Mutants of a nanobody against a DUF3331 domain-containing protein

The target was a DUF3331 domain-containing protein from Burkholderiaceae, and the binder was a nanobody (VHH). The target site posed a mixed chemical problem. Strands, loops and helical segments met there, offering small side chains, a few greasy ones, exposed backbone and isolated charges of both signs. A binder had to cover the greasy parts, satisfy the polar backbone and keep its own charges beside partners of opposite sign. Every structure and every binding effect described here was predicted by computation; nothing was measured at the bench.

Target sequence: MPNLPTPSRLSVVEKLSSTTISVRWSDPCMGRYESQIWGLGSAPSDAVCALSGEAIHRGDPIFRPRVSRTYAPVNRHRMILASVVACALEEASC

Starting nanobody: DVQLQESGGGLVQAGGSLRLSCAASGSLSDFNAVGWWRQAPGKEREFVARILFNGATGLADSVKGRFTISIDSAENTLALQMNRLKPEDTAVYYCFAFRGTRYWGQGTQVTVSS

Folding the sequences together gives this model.
Amino acid sequence: MPNLPTPSRLSVVEKLSSTTISVRWSDPCMGRYESQIWGLGSAPSDAVCALSGEAIHRGDPIFRPRVSRTYAPVNRHRMILASVVACALEEASC
Amino acid sequence: DVQLQESGGGLVQAGGSLRLSCAASGSLSDFNAVGWWRQAPGKEREFVARILFNGATGLADSVKGRFTISIDSAENTLALQMNRLKPEDTAVYYCFAFRGTRYWGQGTQVTVSS
Repeated sequence: MPNLPTPSRLSVVEKLSSTTISVRWSDPCMGRYESQIWGLGSAPSDAVCALSGEAIHRGDPIFRPRVSRTYAPVNRHRMILASVVACALEEASC
Repeated sequence: DVQLQESGGGLVQAGGSLRLSCAASGSLSDFNAVGWWRQAPGKEREFVARILFNGATGLADSVKGRFTISIDSAENTLALQMNRLKPEDTAVYYCFAFRGTRYWGQGTQVTVSS
């Protein structure tokens, strides 16, 4: 049997400001972005952290793709916990 | 598909220590996160600890200072060292891996007696 299908991949590339990060996202169904801007906010609903698989509860600090009136990326509803972003940018214990 | 197998559970007295291990069918370095969750009777499954792809660790507040999570890359196993165990730590402990999808082991029972 061949190989497990490749699941969604993402990585936090760098911190751009106190409220923005750059994310690399690759998913056969949800699109490919080499340097997508994600902004800090509060979770609008319960979800699963796209990087760690940890639970997100409504109101938790999170990053998600920036959207505009004319641009809504396919992965716009995905979120990463802000605490997990901090860990991913540093190799220290959190 | 990903296979995760826990071992090392058992009965231990309060204040004691226990080491859990998890073997994976694929390289643990291929996941965005690997870790441990637990479920006590009548409660929801809760996060215990994880290691991200870059090696950074995170632990639940209730276990910080008592539990340590590590990967043995030579053995391709994930470990959870549990020290100063309390009766409240009694639960089924699940090995966990994440890469777009959550993967779970079968669970191993940890019982801490007073």

In the starting model, three regions of the nanobody faced the target. From CDR2, L52 lay against target V84, C87 and A88, F53 covered target S11 and L51, and R50 formed a salt bridge with target E54. From CDR3, F98 spread over target V48, A50, L51, S52 and G53, while R102 and F96 sat nearby. CDR1 contributed N32 and A33, which met target L51 and S52. Framework residues W37 and F47 rested on target E54. This design was the first current lead, and each mutant below was compared with the current lead of its moment.

1. The first mutant combined D30R + A56S. In the current lead, D30 of CDR1 made only slight contact with target R9, and A56 of CDR2 packed against target C87. Computed binding went down sharply, and the current lead stood. The model gave no reliable placement for the mutant, so its new contacts could not be read. One plausible inference is that R30 put a positive charge near the positive charge of target R9, but the pair of edits was not separated.

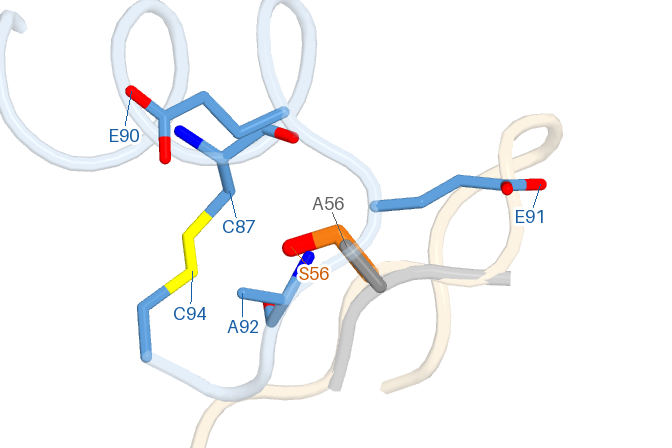
Close-up of A56S near target C87, E90, E91, A92 and C94, with the old side chain gray, the new one orange and the target's residues blue, the variant laid onto the earlier design's pose. Dashes in these pictures mark polar contacts in a single prediction; the description keeps to bonds found in a majority of the models.

2. The next mutant carried N32L + F98S. N32 of CDR1 had rested on target L51. F98 of CDR3 had the broadest reach of any binder side chain, touching target V48, A50, L51, S52 and G53. The double edit was predicted to destabilize the complex by a large margin, and it was dropped. No trustworthy pose emerged. The small, polar S98 could not have covered the same greasy area, which may have contributed, though N32L was changed at the same time.

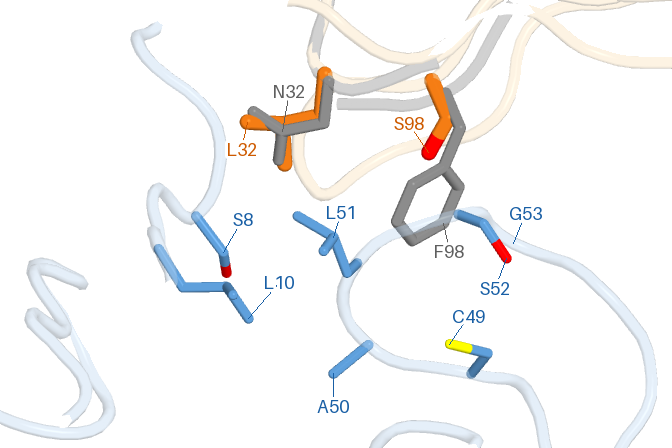
Close-up of F98S and N32L near target S8, L10, C49, A50, L51, S52 and G53, the variant laid onto the earlier design's pose.

3. This mutant joined L52E + R102M. L52 of CDR2 had packed on target V84, C87 and A88. R102 of CDR3 had lain along target V48, and its side chain had hydrogen-bonded to the backbone of target G53. The mutant underperformed the current lead in silico by a wide margin and was set aside. Its contacts were left undefined because the predicted arrangement was unreliable. Placing a negative charge on a greasy patch is a likely cost of L52E, but the share owed to R102M is unknown.

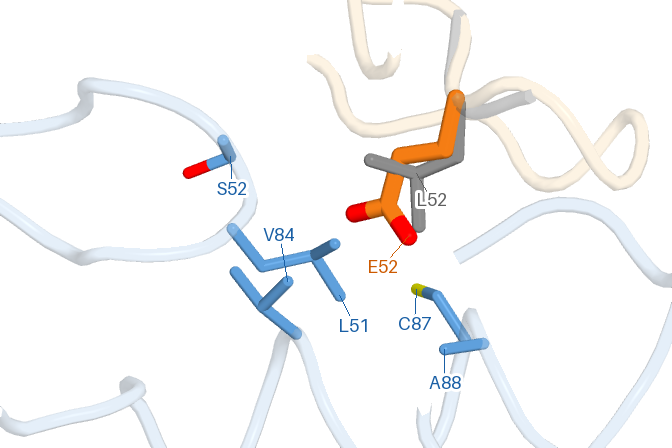
Close-up of L52E near target L51, S52, V84, C87 and A88, the variant laid onto the earlier design's pose.

4. Here the edits were N54S + R99S. N54 of CDR2 had used its side chain to hydrogen-bond to the backbone of target A88. R99 of CDR3 had packed on target P7, with its positive charge close to that of target R9. The modelled interface improved, and both edits were carried into the new current lead. S54 made no lasting contact with the target, while the S99 side chain hydrogen-bonded to the backbone of target S8. Relief of the repulsion between two positive charges may explain the gain, though the edits were scored only as a pair.

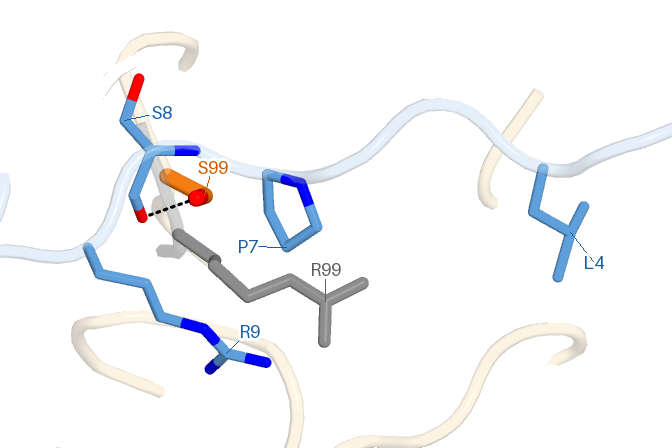
Close-up of R99S near target L4, P7, S8 and R9.

5. The following mutant held R50K + F98I. R50 of CDR2 had packed on target E54 and formed a salt bridge with it; F98 still covered the stretch from target V48 to G53. Computed binding fell steeply, so neither edit was kept. The pose was again too uncertain to yield contacts. K50 would have kept the positive charge, and I98 would have kept a greasy side chain but lost the aromatic ring. That loss is a possible cause, not an isolated one.

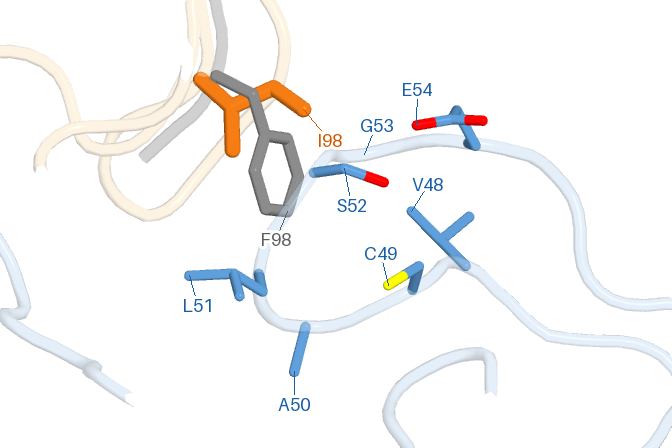
Close-up of F98I near target V48, C49, A50, L51, S52, G53 and E54, the variant laid onto the earlier design's pose.

6. A single edit came next, G58V. G58 of CDR2 had only grazed target C87 and C94. The change was predicted to destabilize the complex severely, and the current lead was unchanged. The model could not place the mutant with confidence. Since this edit stood alone, the loss belongs to it; the added bulk of V where G had no side chain is the probable reason.

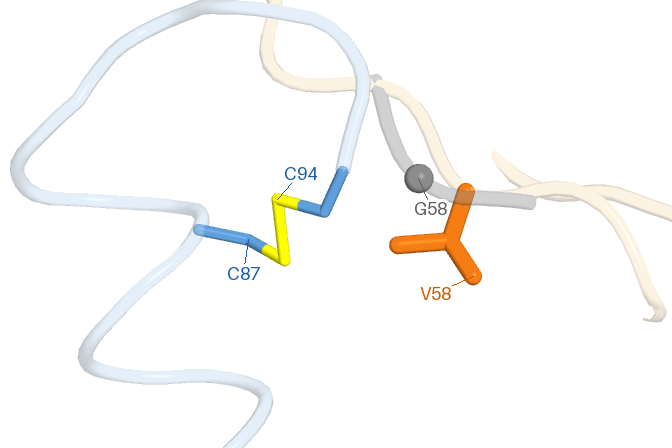
Close-up of G58V near target C87 and C94.

7. This mutant brought F53M + S54N, the second edit restoring the residue the starting design had at position 54. In the current lead, F53 of CDR2 made only a faint contact with target R9, and S54 had no steady partner. The mutant outperformed the current lead in silico, and both edits were carried forward. M53 now packed on target R9, and the N54 side chain regained its hydrogen bond to the backbone of target A88. A hydrogen bond from the backbone of D30 to target R9 was lost. The recovered polar contact may have helped, but the two edits were not tested apart.

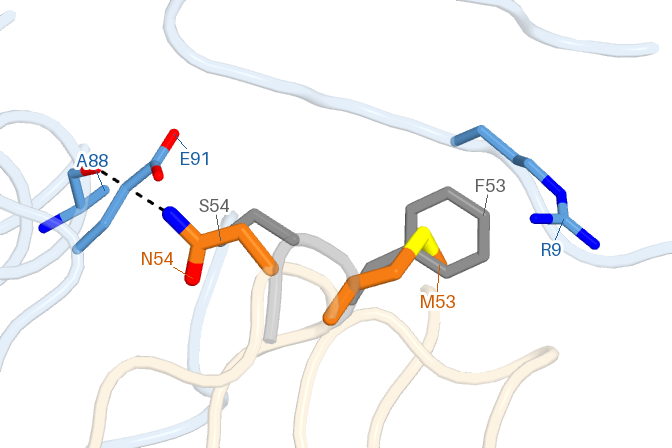
Close-up of S54N and F53M near target R9, A88 and E91.

8. Position 53 was edited again, this time alone, as M53Y. M53 had been packing on target R9. Computed binding went up, and Y53 entered the current lead beside N54 and S99. The new side chain packed on target S11 and L51 and hydrogen-bonded to the backbone of target V12. Y offers both an aromatic face and a polar hydroxyl, which probably suits a spot where greasy surface and exposed backbone lie side by side.

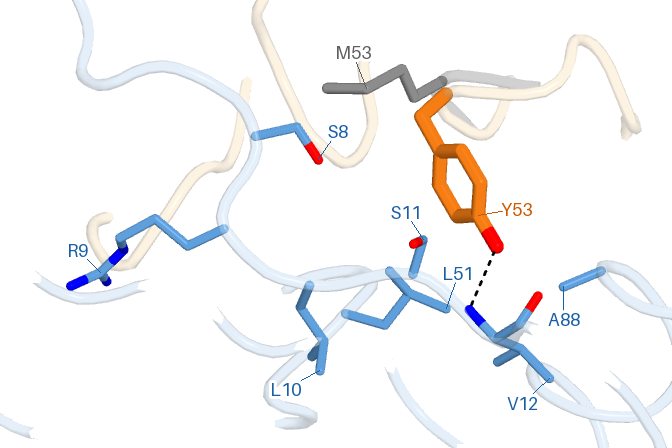
Close-up of M53Y near target S8, R9, L10, S11, V12, L51 and A88.

9. The single edit L52F exchanged one greasy side chain for a larger, aromatic one. L52 had packed on target V84, C87 and A88. The modelled interface deteriorated badly, and L52 was retained. F52 still reached target V84 and C87 and added target L51 and S52, but contact with target A88 disappeared, as did the packing of binder F47 on target E54. The larger ring probably fitted this patch less well than L.

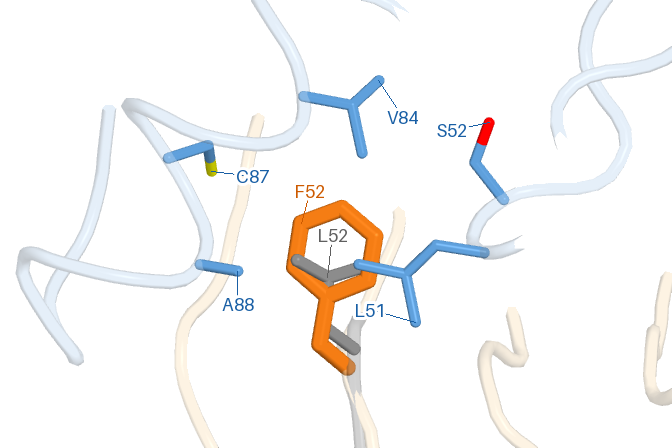
Close-up of L52F near target L51, S52, V84, C87 and A88.

10. Two CDR2 edits were made together, Y53T + A56F. Y53 had covered target S11 and L51 and hydrogen-bonded to the backbone of target V12, while A56 had packed on target C87 and E91. The mutant underperformed in silico, and the current lead stayed in place. T53 held no steady contact, and F56 packed on target C87 and E90. N54 gained a side-chain hydrogen bond to the backbone of target C87, but K64 lost its own to the backbone of target C94. The smaller, non-aromatic T53 gave up a good deal of surface, a likely contributor, although A56F could also have done harm.

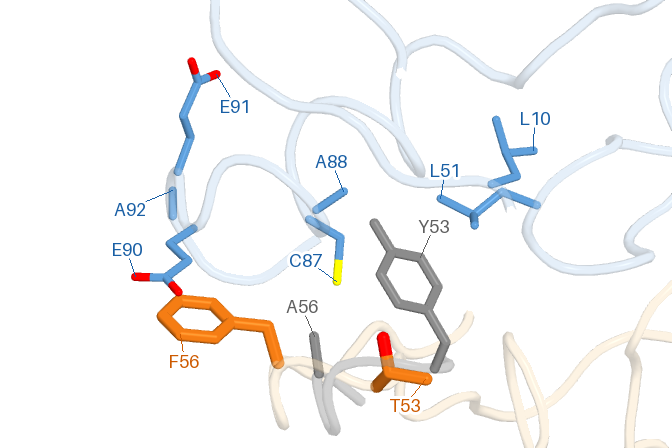
Close-up of A56F and Y53T near target L10, L51, C87, A88, E90, E91 and A92.

11. The next mutant had one edit, F96M. F96 of CDR3 had packed on target G53. Computed binding was essentially level with the current lead, which was kept. M96 left target G53 and made only a light contact with target S52. Both side chains are greasy, and the contact that was lost seems to have carried little predicted weight.

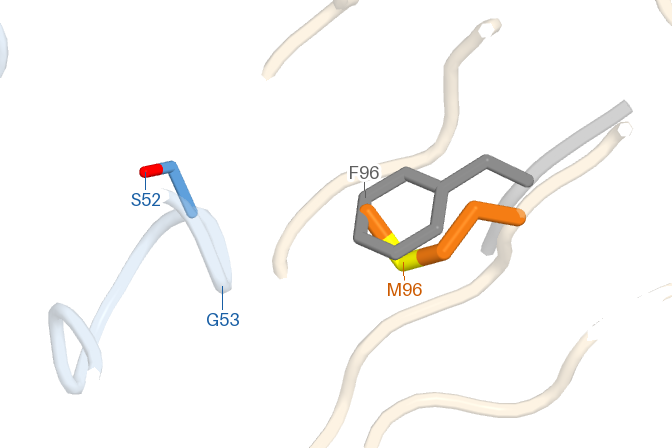
Close-up of F96M near target S52 and G53.

12. A33G, also a lone edit, removed a methyl group from CDR1. A33 had packed on target S52. The change was predicted to destabilize the complex strongly, and A33 remained. G33 only brushed target L51, while binder L52 picked up packing on target S52. Losing the small side chain, and perhaps gaining backbone flexibility, may account for the drop, though its size exceeds what the contacts alone would suggest.

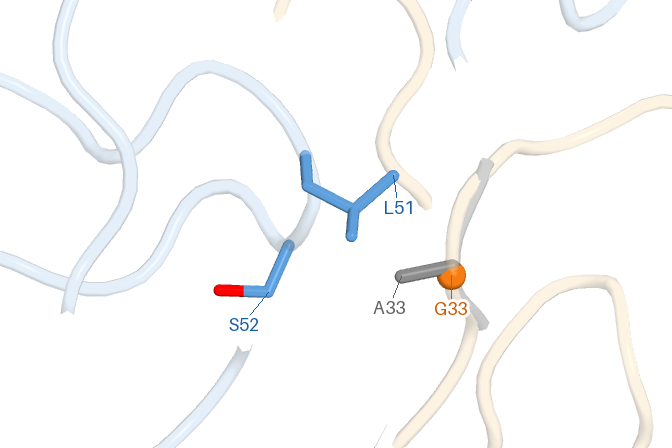
Close-up of A33G near target L51 and S52.

13. This mutant paired D30Q + R102K. D30 now made slight contact with target P7; R102 packed on target V48 and hydrogen-bonded through its side chain to the backbone of target G53. In silico the mutant matched the current lead, and no edit was adopted. Q30 only skimmed target R9. K102 kept the packing on target V48 without the hydrogen bond. K is also long and positively charged, which may be why the swap was tolerated.

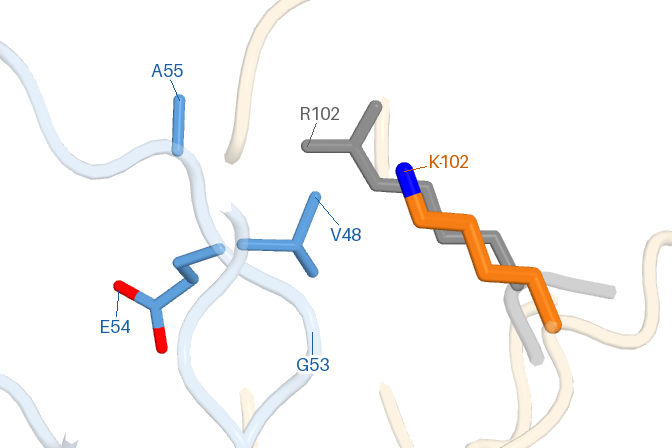
Close-up of R102K near target V48, G53, E54 and A55.

14. Position 102 changed again in G26N + R102N. G26 of CDR1 had no steady target contact, and R102 had the same two contacts as before. The modelled interface deteriorated, and the mutant was rejected. N26 lightly met target N3 and P5. N102 barely reached target G53 and lost target V48, and binder F96 no longer packed on target G53. N is shorter than R and uncharged, which could explain the lost reach, but G26N was not ruled out as a cause.

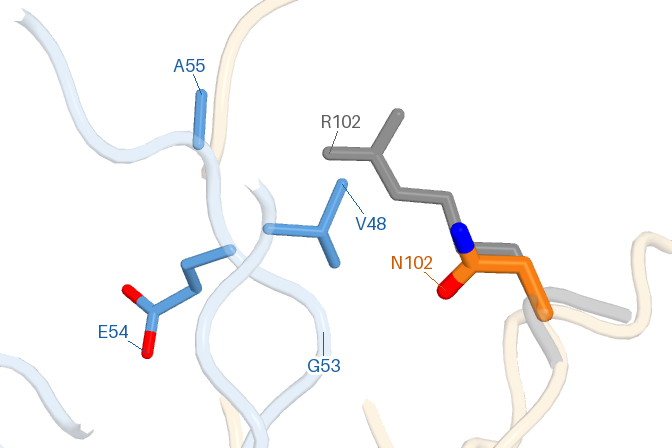
Close-up of R102N near target V48, G53, E54 and A55.

15. A33M + S99E came next. A33 had packed on target S52, and S99 had only light contacts with target P7, S8 and R9. Computed binding dropped heavily, leaving the current lead as it was. M33 still packed on target S52, and E99 stayed loosely near target S8 and R9 without forming a salt bridge. Elsewhere, F47 lost target E54, F96 lost target G53, and K64 lost its hydrogen bond to the backbone of target C94. The bulk of M33 may have disturbed the surrounding fit, but the edits were not separated.

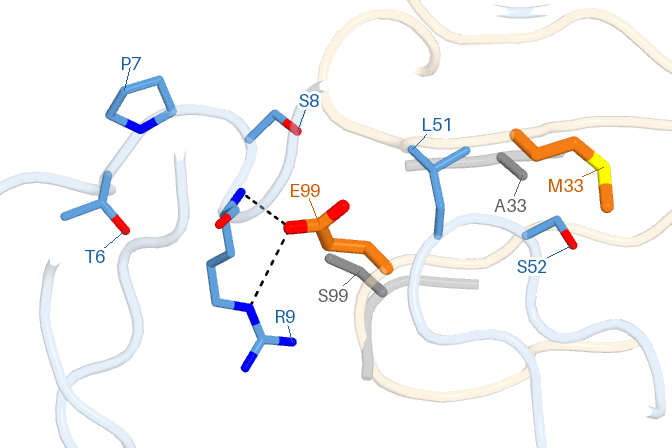
Close-up of S99E and A33M near target T6, P7, S8, R9, L51 and S52.

16. The mutant Y53L + F98L replaced two aromatic residues with L. Y53 had contacted target S11, L51 and the backbone of V12; F98 had spanned target V48, A50, L51, S52 and G53. The complex was predicted to be far less stable, and both aromatics stayed in the current lead. L53 merely touched target R9, and L98 kept only target L51 and S52. D30 gained a salt bridge with target R9, and W37 gained packing on target A55 and a side-chain hydrogen bond to the backbone of target G53. A56 lost its packing, and T57 lost a backbone-to-backbone hydrogen bond with target C94. Loss of aromatic surface is the simplest inference, shared between the two positions.

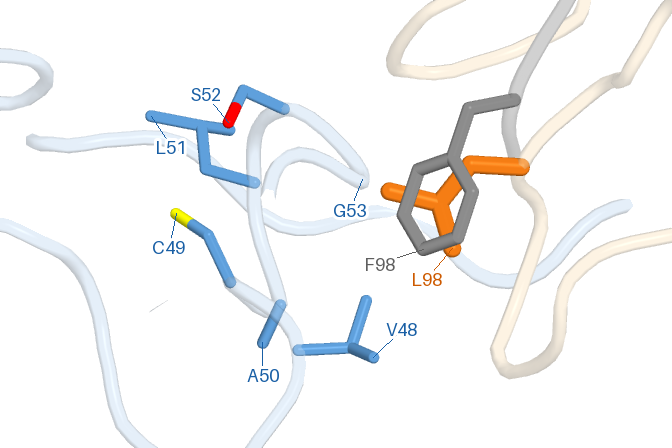
Close-up of F98L near target V48, C49, A50, L51, S52 and G53.

17. F31Y + T57I altered CDR1 and CDR2 at once. F31 had packed on target P5, and T57 had shared a backbone-to-backbone hydrogen bond with target C94. Computed binding held steady, and the current lead was retained. Y31 had no steady contact, and I57 only grazed target C87 and C94. These lost contacts appear to matter little in the prediction, unless one edit masked the effect of the other.

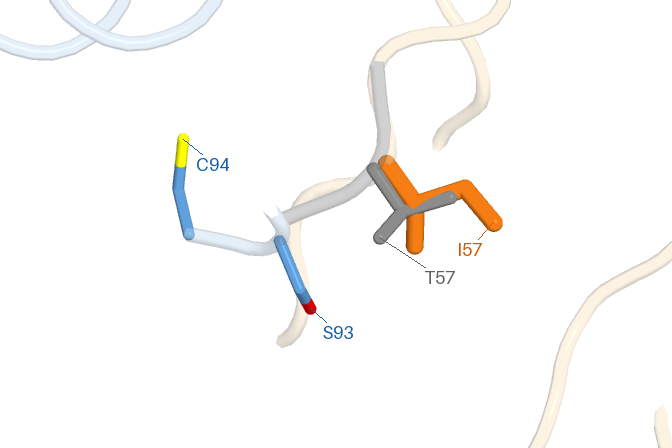
Close-up of T57I near target S93 and C94.

18. The mutant G26L + A33S returned to two CDR1 positions. G26 had no steady target partner, and A33 packed on target S52. The prediction showed no meaningful change, so neither edit was taken up. L26 lightly touched target L4, and S33 maintained the packing on target S52. S is nearly as small as A, which probably explains why it was accommodated.

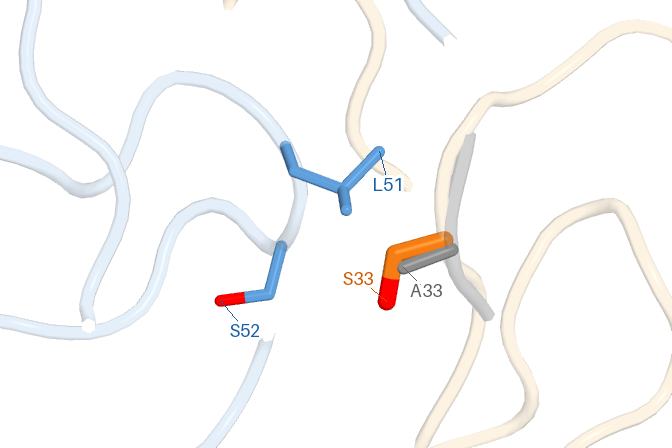
Close-up of A33S near target L51 and S52.

The best design overall was the mutant from paragraph 8. It differs from the starting nanobody by F53Y + R99S, with N54 back in place, and its computed binding was far better than that of the start.

Final nanobody: DVQLQESGGGLVQAGGSLRLSCAASGSLSDFNAVGWWRQAPGKEREFVARILYNGATGLADSVKGRFTISIDSAENTLALQMNRLKPEDTAVYYCFAFSGTRYWGQGTQVTVSS

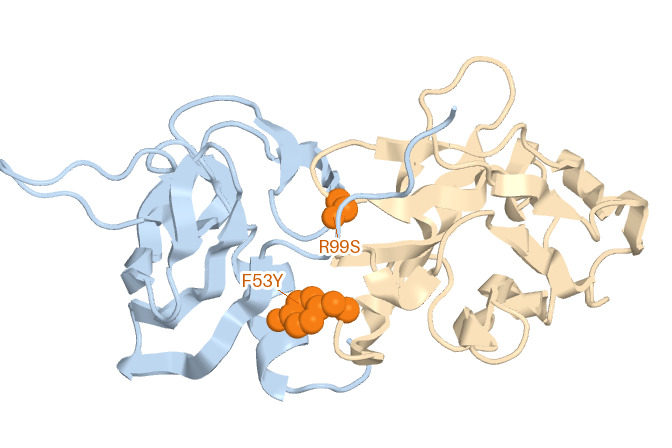
The whole final complex, with the target pale blue, the binder pale orange, and the side chains that differ from the start shown as orange spheres.

For this target, the predictions favor an interface built around CDR2 and CDR3. At position 52 they favor L: the larger F was strongly unfavorable on its own, and E failed in a pair. At 53 they favor Y, which beat M directly; T and L appeared only in losing pairs. Position 58 is best left as G, since V alone was very costly. Position 33 calls for a small side chain that still meets target S52. A and S served, G did not, and M failed alongside S99E.

Position 98 appears to need F over the target's V48 to G53 stretch, although S, I and L were each tested with a second edit. Position 102 favors a long, positively charged side chain, with R and K both acceptable; M and N did poorly in pairs. R50 faces target E54 with a matching charge, but K was tried only beside F98I, so the need for R itself is unsettled. N54 offers a useful-looking hydrogen bond to the target's A88 backbone, yet S54 was also present in an improved design.

Near target R9, the predictions lean against added positive charge, as both R30 and the original R99 suggest, though never in isolation. Substitutions at 56 did poorly, always in company. Positions 26, 31, 57 and 96 look more forgiving. The general advice is to keep aromatic cover where the target is greasy, keep small residues where space is tight, and match charge to charge.